# Remodeling a Minibinder Interface on a HEPN Domain

One histidine stands out at this site, the only one in a patch otherwise rich in arginine and dotted with greasy side chains. The target is a HEPN domain-containing protein from the TACK group, and the binder is a 77-residue minibinder. All structures and binding effects described here are inferred by computation; none is an experimental observation.

Target sequence: MSGERVNVLKRRSEDFLKLAKELIDRKMLDIASFSVHQACQLRIKASLLRLTGSIPRTHGIRELMGLLANSLEEEGFKQLAEDVRDFVKRYRDTLIDVEYSYTESRYGLASLPQSTVNRMVGVAEELFKFLEGAEKYVLG

Starting binder sequence: SKKLEKKVLKKLKKAMKKWKKKNPDDDDDLDFLDDLFEDEDFFDEDFSESERIKAREIILQLQLEGGNDYLLSVLSQ

In silico complex, binder last:
Amino acid sequence: MSGERVNVLKRRSEDFLKLAKELIDRKMLDIASFSVHQACQLRIKASLLRLTGSIPRTHGIRELMGLLANSLEEEGFKQLAEDVRDFVKRYRDTLIDVEYSYTESRYGLASLPQSTVNRMVGVAEELFKFLEGAEKYVLG
Amino acid sequence: SKKLEKKVLKKLKKAMKKWKKKNPDDDDDLDFLDDLFEDEDFFDEDFSESERIKAREIILQLQLEGGNDYLLSVLSQ
Repeated sequence: MSGERVNVLKRRSEDFLKLAKELIDRKMLDIASFSVHQACQLRIKASLLRLTGSIPRTHGIRELMGLLANSLEEEGFKQLAEDVRDFVKRYRDTLIDVEYSYTESRYGLASLPQSTVNRMVGVAEELFKFLEGAEKYVLG
Repeated sequence: SKKLEKKVLKKLKKAMKKWKKKNPDDDDDLDFLDDLFEDEDFFDEDFSESERIKAREIILQLQLEGGNDYLLSVLSQ
């Protein structure tokens, strides 16, 4: 049950990341940034579902990563938990931009530069690679 | 296509009515959107792979253009 749901969330997160890249090519930067947030949120929730059996009712990217780090530490993966926290520190400003796009840009008034949205996609790609590696390490 | 858009709107309206019944005191349409994309059955039953990506675009565009309150208002009609 949870394995199927985890894979569904991962697939949906990949679809949102693919959509974000397509929207950037079409110069639809506001909706692209919103799509990046959806990708990151669902991908982290997939990892949390796998580790804890539930999905938290929050959508802050840094908060979700913090919950993931705490869960990894509780499971005995202290170094990996620190790696999660280090990821957040390294990409803090871009993750704030991703969170902003979800909560503040919905009315079309805040326009992000294309360079910022490109960085958001880059960080999301790094997040997906990081989480995939973390899951493989934990499971096996 | 306009046919896909109508299908998406129909499913969103149904999902929102169900969600509001379960969450009568929740005024945050971001909670609806989060629950919608976490629901396994919404996108797997009636959409092909190519339709799913376009359907997500339609939903995000509606949210972005109309805002949270507007989305819930439009879909509740």

## The site and the starting design

The histidine is target H59. In the starting model, binder L30 packs against it and binder D34 hydrogen-bonds to it, along with target Q41 and Y102. Nearby, binder D26, D31 and D35 form salt bridges with target R57. Binder F37 and L60 cover a greasy strip that includes target F16, while binder E57 pairs with target R26. Helices 2 and 3 of the binder, with the loops beside them, make these contacts. Each mutant below is compared with the working design, meaning the best predicted binder so far.

## L33Y + I53L

L33Y + I53L is evaluated for its effect on binding to the target, and the predicted call is favorable. Both edits enter the working design. On helix 2, L33 packs on target F34, but Y33 makes no steady contact. On helix 3, I53 rests against target D15 and L19, and L53 keeps both while adding K18. Leucine preserves the greasy character of position 53, which plausibly explains why the site accepts it. The pair does not show which edit matters.

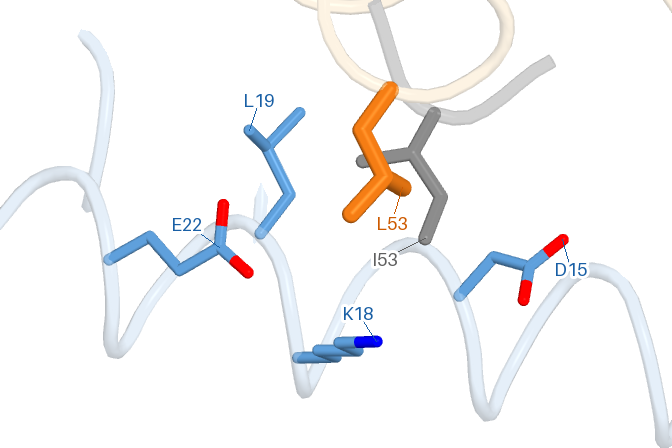
Close-up of I53L, with the old side chain in gray, the new one in orange and target residues D15, K18, L19 and E22 in blue. Dashes in these pictures mark polar contacts in a single prediction; a bond that most other predictions lack is treated as absent in the text.

## D35Y + L60F

What is modeled in this case is D35Y + L60F, and it appears to impair binding to the target severely. The working design is unchanged. Before the edits, helix 2 residue D35 forms a salt bridge with target R57, and helix 3 residue L60 packs on target F16, I31 and S35. The mutant cannot be placed on the target with confidence, so its new contacts cannot be read. Tyrosine lacks the negative charge that R57 pairs with, a likely part of the problem, though L60F may contribute too.

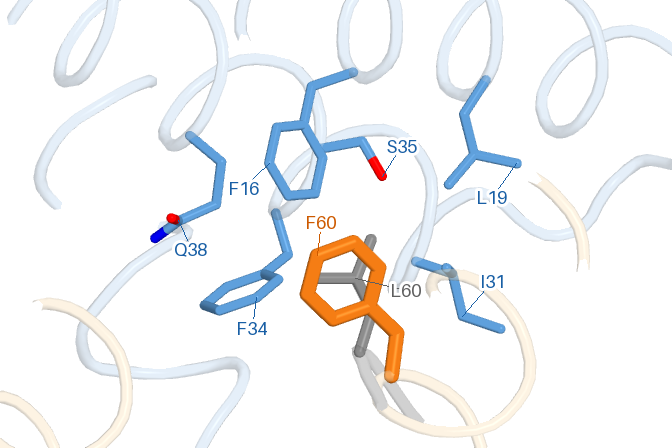
Close-up of L60F, with target residues F16, L19, I31, F34, S35 and Q38.

## D34E + E40W

If D34E + E40W is applied to the binder, binding is predicted to go down. Neither edit is kept. On helix 2, D34 hydrogen-bonds to target Q41, H59 and Y102; E34 keeps the bond to H59 but loses those to Q41 and Y102. In the following loop, E40 has a salt bridge with target R5, while W40 offers only a backbone hydrogen bond to target R12. Replacing a negative charge with a neutral aromatic ring probably suits this arginine-rich edge poorly, but the two effects are not separated.

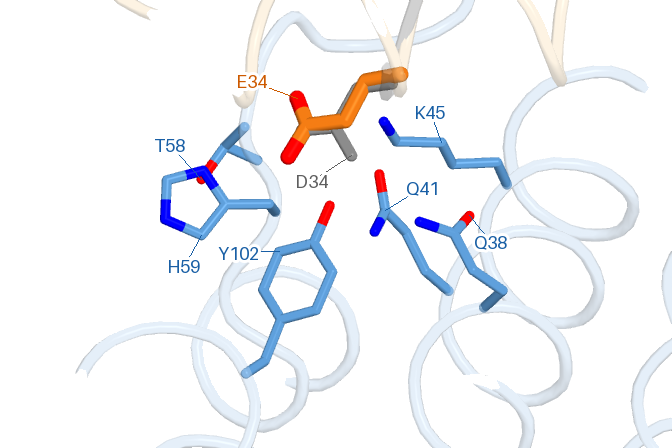
Close-up of D34E, with target residues Q38, Q41, K45, T58, H59 and Y102.

## D35E + L64P

In the D35E + L64P variant, recognition of the target is predicted to be much poorer. The working design stands. E35 retains the negative charge of D35 yet loses the salt bridge with target R57. On helix 3, L64 packs on target D30, F34 and R106, whereas P64 only grazes R106. Proline tends to disrupt helices, which may account for some of the damage. The share due to D35E is unknown.

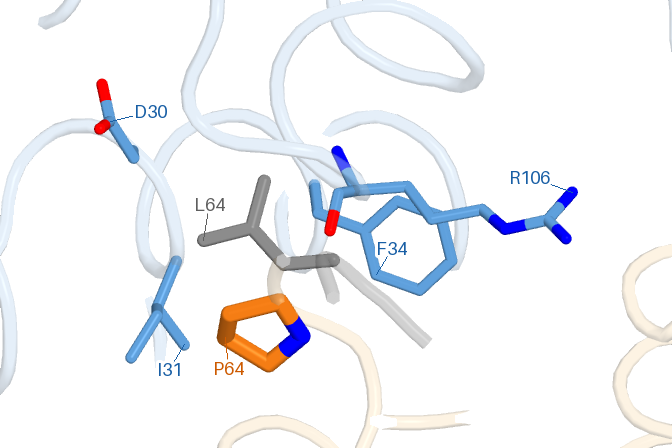
Close-up of L64P, with target residues D30, I31, F34 and R106.

## D34F + E38D

D34F + E38D is evaluated for its effect on binding to the target, and the predicted call is strongly unfavorable. Both edits are dropped. Binder F34 packs on target H37, Q38, Q41 and H59 but gives up the hydrogen bonds that D34 makes to Q41, H59 and Y102. Also on helix 2, E38 pairs with target K45, while D38 pairs with target R5 instead. Phenylalanine's side chain cannot replace the lost hydrogen bonds, a plausible cause that the paired edit leaves unproven.

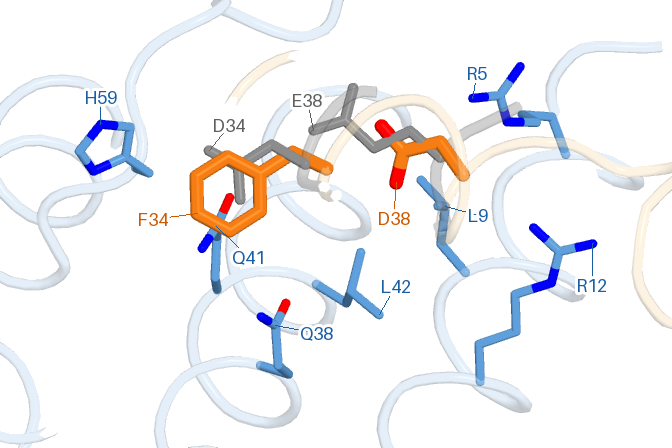
Close-up of D34F and E38D, with target residues R5, L9, R12, Q38, Q41, L42 and H59.

## E38M + R56M

What is modeled in this case is E38M + R56M, and it appears to enhance binding to the target. Both edits join the working design. M38 exchanges the salt bridge with target K45 for packing on target L9, L42 and I55. On helix 3, R56 pairs with target D15 but sits close to the like-charged R11 and R12; M56 still packs on R12, D15 and F16. Greasy contact at 38 and relief of repulsion at 56 may both help, and the pair cannot rank them.

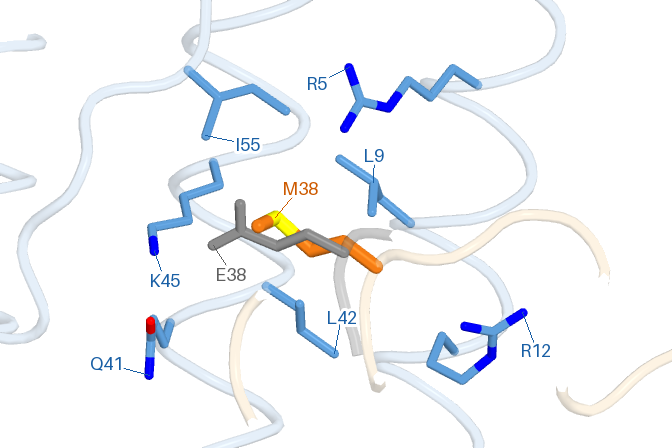
Close-up of E38M, with target residues R5, L9, R12, Q41, L42, K45 and I55.

## S50E + E65L

If S50E + E65L is applied to the binder, binding is predicted to stay flat. The working design does not change. Both positions lie on helix 3, and neither S50 nor E65 has a steady target contact. E50 gains none, and L65 makes only a marginal contact with target Y107. With so little interface involved, a small effect is unsurprising.

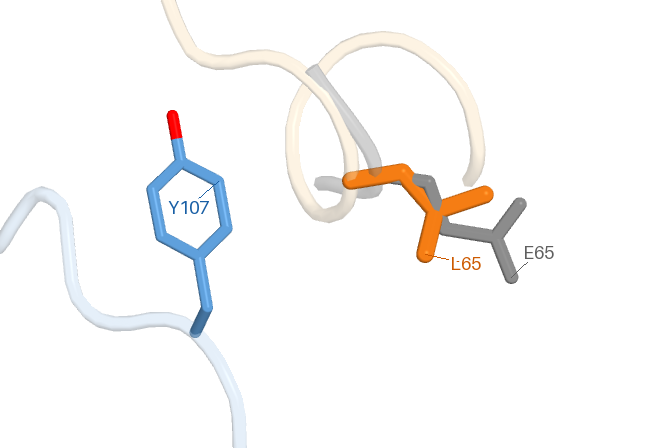
Close-up of E65L, with target residue Y107.

## M38E + R52Q

In the M38E + R52Q variant, recognition of the target is predicted to be intact. The working design keeps M38 and R52. E38 recovers the salt bridge with target K45 and still packs on target L9, but loses L42 and I55. On helix 3, R52 has only a slight contact with target D15, and Q52 has none. The regained charge pair may offset the lost greasy packing, since position 38 borders both kinds of surface.

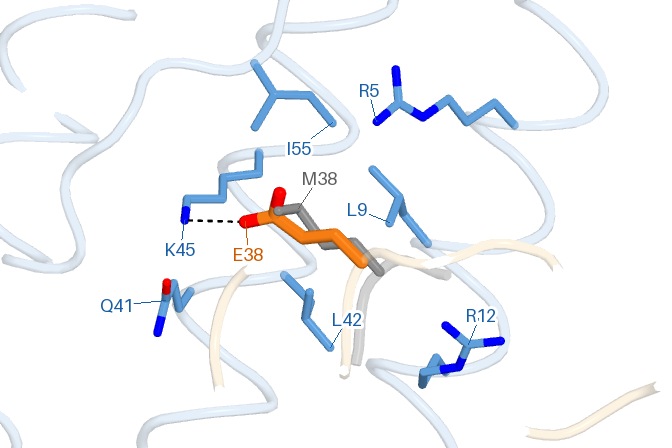
Close-up of M38E, with target residues R5, L9, R12, Q41, L42, K45 and I55.

## D34N + E40K

D34N + E40K is evaluated for its effect on binding to the target, and the predicted call is neutral. Neither edit is carried forward. D34 hydrogen-bonds to target H59; N34 bonds to target Q41 instead. In the loop, E40 packs on target R5, while K40 forms a salt bridge with target E4 and packs on V8. Asparagine is polar enough to keep a hydrogen bond here, and lysine finds an acidic partner, which may explain the balance.

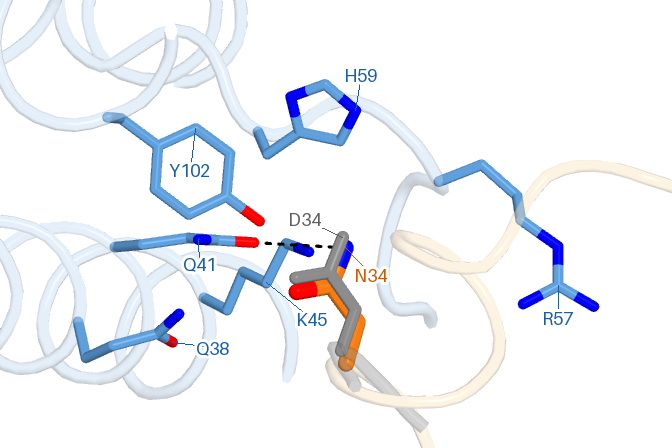
Close-up of D34N, with target residues Q38, Q41, K45, R57, H59 and Y102.

## D29F + M56L

What is modeled in this case is D29F + M56L, and it appears to leave binding to the target unaffected. The working design stays as it is. At the start of helix 2, D29 forms a salt bridge with target R106, which F29 loses without a steady replacement. L56 keeps the packing of M56 on target D15 and F16 but not on R12. Leucine and methionine are both greasy, so their similar behavior at 56 is reasonable. The contacts do not explain why losing the R106 bridge costs so little.

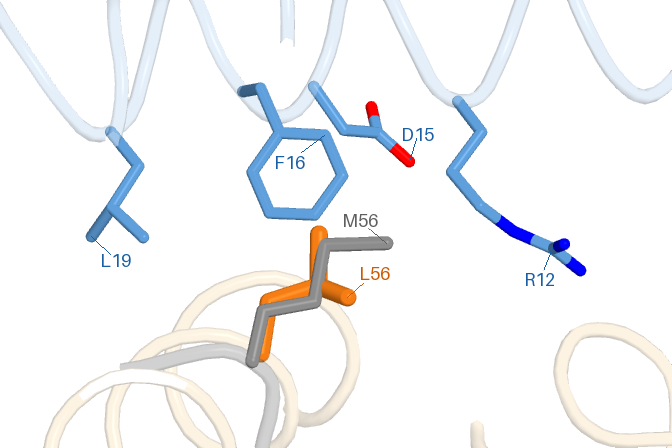
Close-up of M56L, with target residues R12, D15, F16 and L19.

## D31E + N68A

If D31E + N68A is applied to the binder, binding is predicted to stay flat. Both edits are left out. On helix 2, E31 preserves the salt bridge that D31 makes with target R57, though it packs less closely. In the loop near the binder's end, neither N68 nor A68 has a steady target contact. Keeping the negative charge at 31 probably limits the effect.

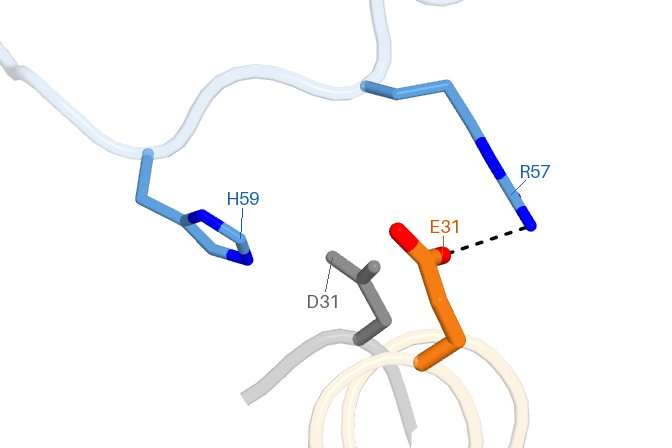
Close-up of D31E, with target residues R57 and H59.

## D29Q + Y33L

In the D29Q + Y33L variant, recognition of the target is predicted to be better. Both edits are carried forward, and position 33 returns to its original leucine. Q29 loses the salt bridge with target R106, but neighboring D28 now supplies one. Neither Y33 nor L33 touches the target steadily. Elsewhere, binder L30 shifts from target H59 to F34, and D34 regains its hydrogen bond to Q41, while D31 loses R57. These mixed changes do not clearly explain the gain.

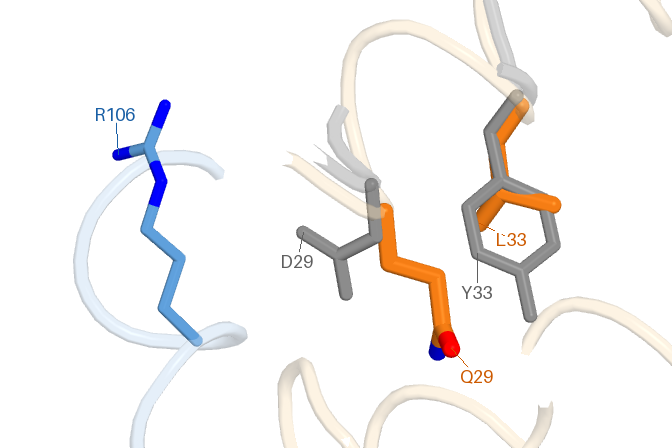
Close-up of D29Q and Y33L, with target residue R106.

## D35V + E57K

D35V + E57K is evaluated for its effect on binding to the target, and the predicted call is unfavorable. The working design is retained. V35 loses the salt bridge that D35 makes with target R57. On helix 3, K57 still packs on target L19 and L23 and adds M28, but its positive charge now lies close to target R26, the former salt-bridge partner of E57. Charge loss at one position and charge reversal at the other both plausibly hurt.

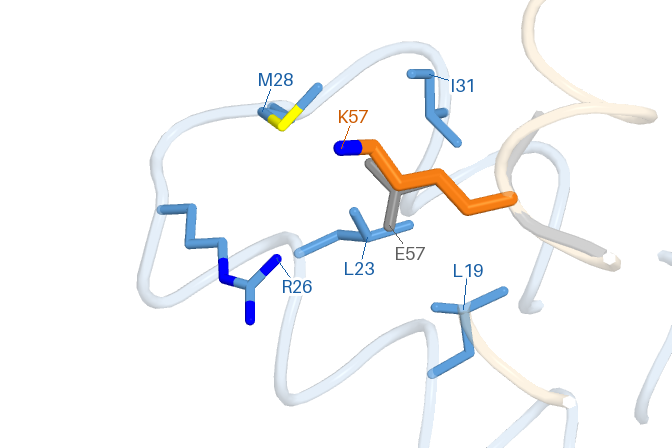
Close-up of E57K, with target residues L19, L23, R26, M28 and I31.

## E40D + L60M

What is modeled in this case is E40D + L60M, and it appears to leave binding to the target unaffected. Neither edit is adopted. D40 keeps the packing on target V8 and gains a salt bridge with target R11. M60 touches the same residues as L60: target F16, I31, F34 and S35. The likely reason for the flat result is that each edit preserves the character of its position, acidic at 40 and greasy at 60.

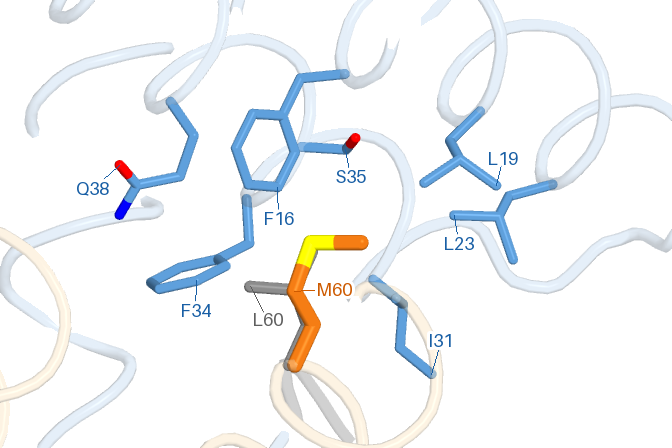
Close-up of L60M, with target residues F16, L19, L23, I31, F34, S35 and Q38.

## F37M + L60A

If F37M + L60A is applied to the binder, binding is predicted to go down. The working design keeps F37 and L60. On helix 2, M37 retains the backbone hydrogen bond to target R12 and the packing on F16, trading Q38 for L42. On helix 3, A60 reaches only target F34, losing F16, I31 and S35. Alanine is probably too small to cover this greasy patch, although F37M may also weaken the fit.

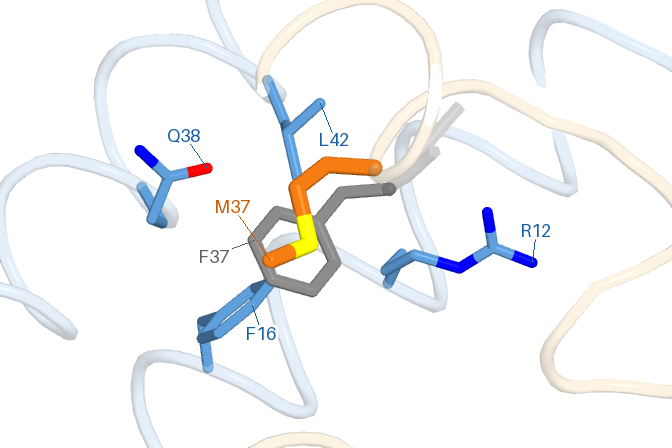
Close-up of F37M, with target residues R12, F16, Q38 and L42.

## M38D + E57F

In the M38D + E57F variant, recognition of the target is predicted to be much poorer. Both edits are discarded. M38 packs on target L9, L42 and I55, and E57 combines packing on target L19 and L23 with a salt bridge to R26. No trustworthy placement emerges for the mutant, so its contacts remain unknown. D38 would put a short, charged side chain near greasy residues, and F57 would leave R26 without its acidic partner; either could contribute.

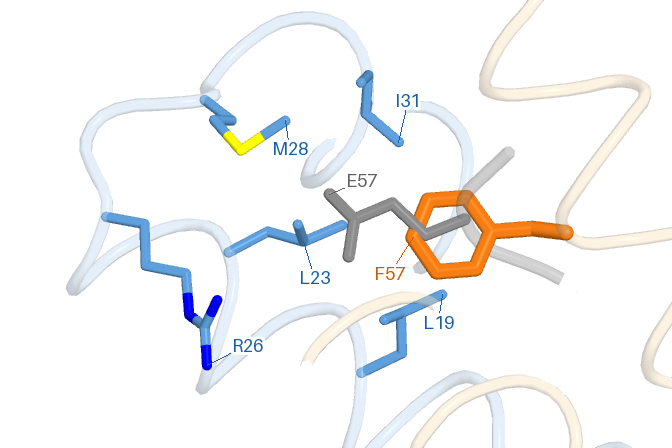
Close-up of E57F, with target residues L19, L23, R26, M28 and I31.

## F37T + E57D

F37T + E57D is evaluated for its effect on binding to the target, and the predicted call is unfavorable. Neither edit is kept. T37 preserves the backbone hydrogen bond to target R12 and the contact with F16, but loses Q38. D57 keeps the salt bridge with target R26 and the packing on L19, but loses L23. Both replacements are smaller, so reduced coverage is a plausible shared cause.

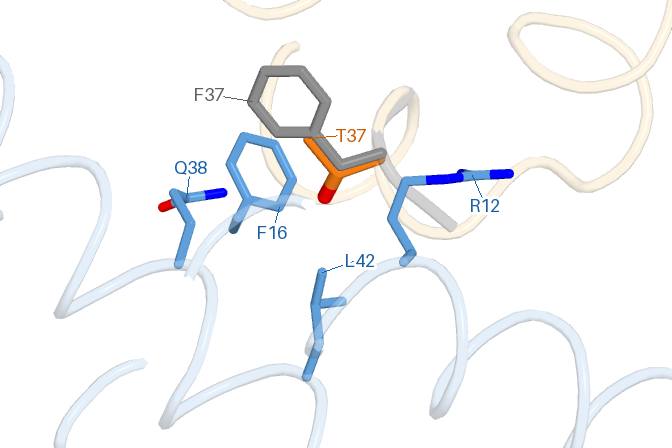
Close-up of F37T, with target residues R12, F16, Q38 and L42.

## L53I + M56N

What is modeled in this case is L53I + M56N, and it appears to leave binding to the target unaffected. The working design keeps L53 and M56. I53 holds target D15 and K18 and adds L19. N56 retains only F16 from the R12, D15 and F16 contacts of M56. Isoleucine and leucine are similarly greasy, which fits the small effect at 53; the contacts do not show why the loss at 56 is tolerated.

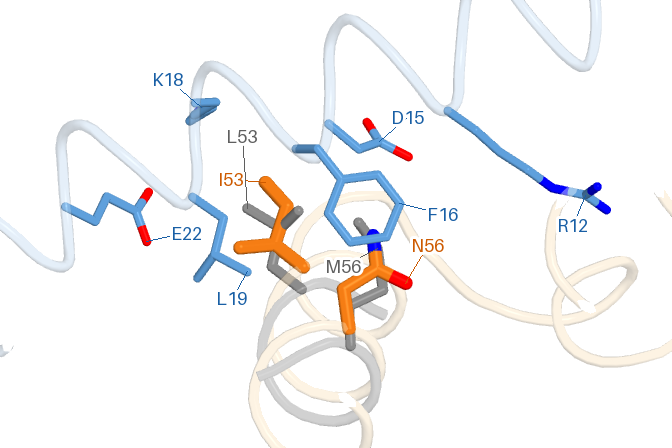
Close-up of L53I and M56N, with target residues R12, D15, F16, K18, L19 and E22.

## The final design

The best predicted binder is the working design from D29Q + Y33L. Relative to the start it carries D29Q, E38M, I53L and R56M, and its predicted binding is far better.

Final binder sequence: SKKLEKKVLKKLKKAMKKWKKKNPDDDDQLDFLDDLFMDEDFFDEDFSESERLKAMEIILQLQLEGGNDYLLSVLSQ

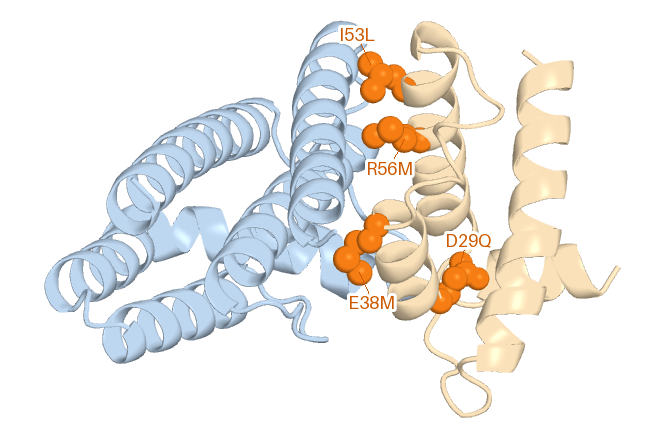
The whole final complex, with the target in pale blue, the binder in pale orange and the side chains that differ from the start as orange spheres.

## What this target wants from a binder

The predictions favor a greasy core flanked by acidic side chains. At position 60, facing target F16, I31, F34 and S35, leucine and methionine look interchangeable; alanine and phenylalanine appear only in losing pairs. Position 37 is best left as phenylalanine, since methionine and threonine both accompany losses. Leucine at 64 adds greasy cover, and proline is a poor risk there.

Aspartate at 35 is the safest partner for target R57: tyrosine, glutamate and valine all come with losses, each alongside another edit. Glutamate at 57 serves target R26 while covering L19 and L23; lysine, phenylalanine and aspartate all fare poorly, again in pairs. Position 34 wants a compact polar side chain near target Q41, H59 and Y102. Aspartate or asparagine serves, while glutamate and phenylalanine are doubtful.

Other positions are more forgiving. Position 38 accepts methionine or glutamate, but aspartate appears in two severe failures. Position 53 takes leucine or isoleucine, and 56 tolerates methionine, leucine or asparagine. Position 40 accepts glutamate, aspartate or lysine, with tryptophan suspect. Position 29 can do without its acidic charge, and 33 shows no clear preference between leucine and tyrosine.

The main things to avoid are losing the acidic partners of R57 and R26, shrinking the greasy contacts at 60, and breaking helix 3. Because the edits come in pairs, these remain predicted preferences, not isolated effects.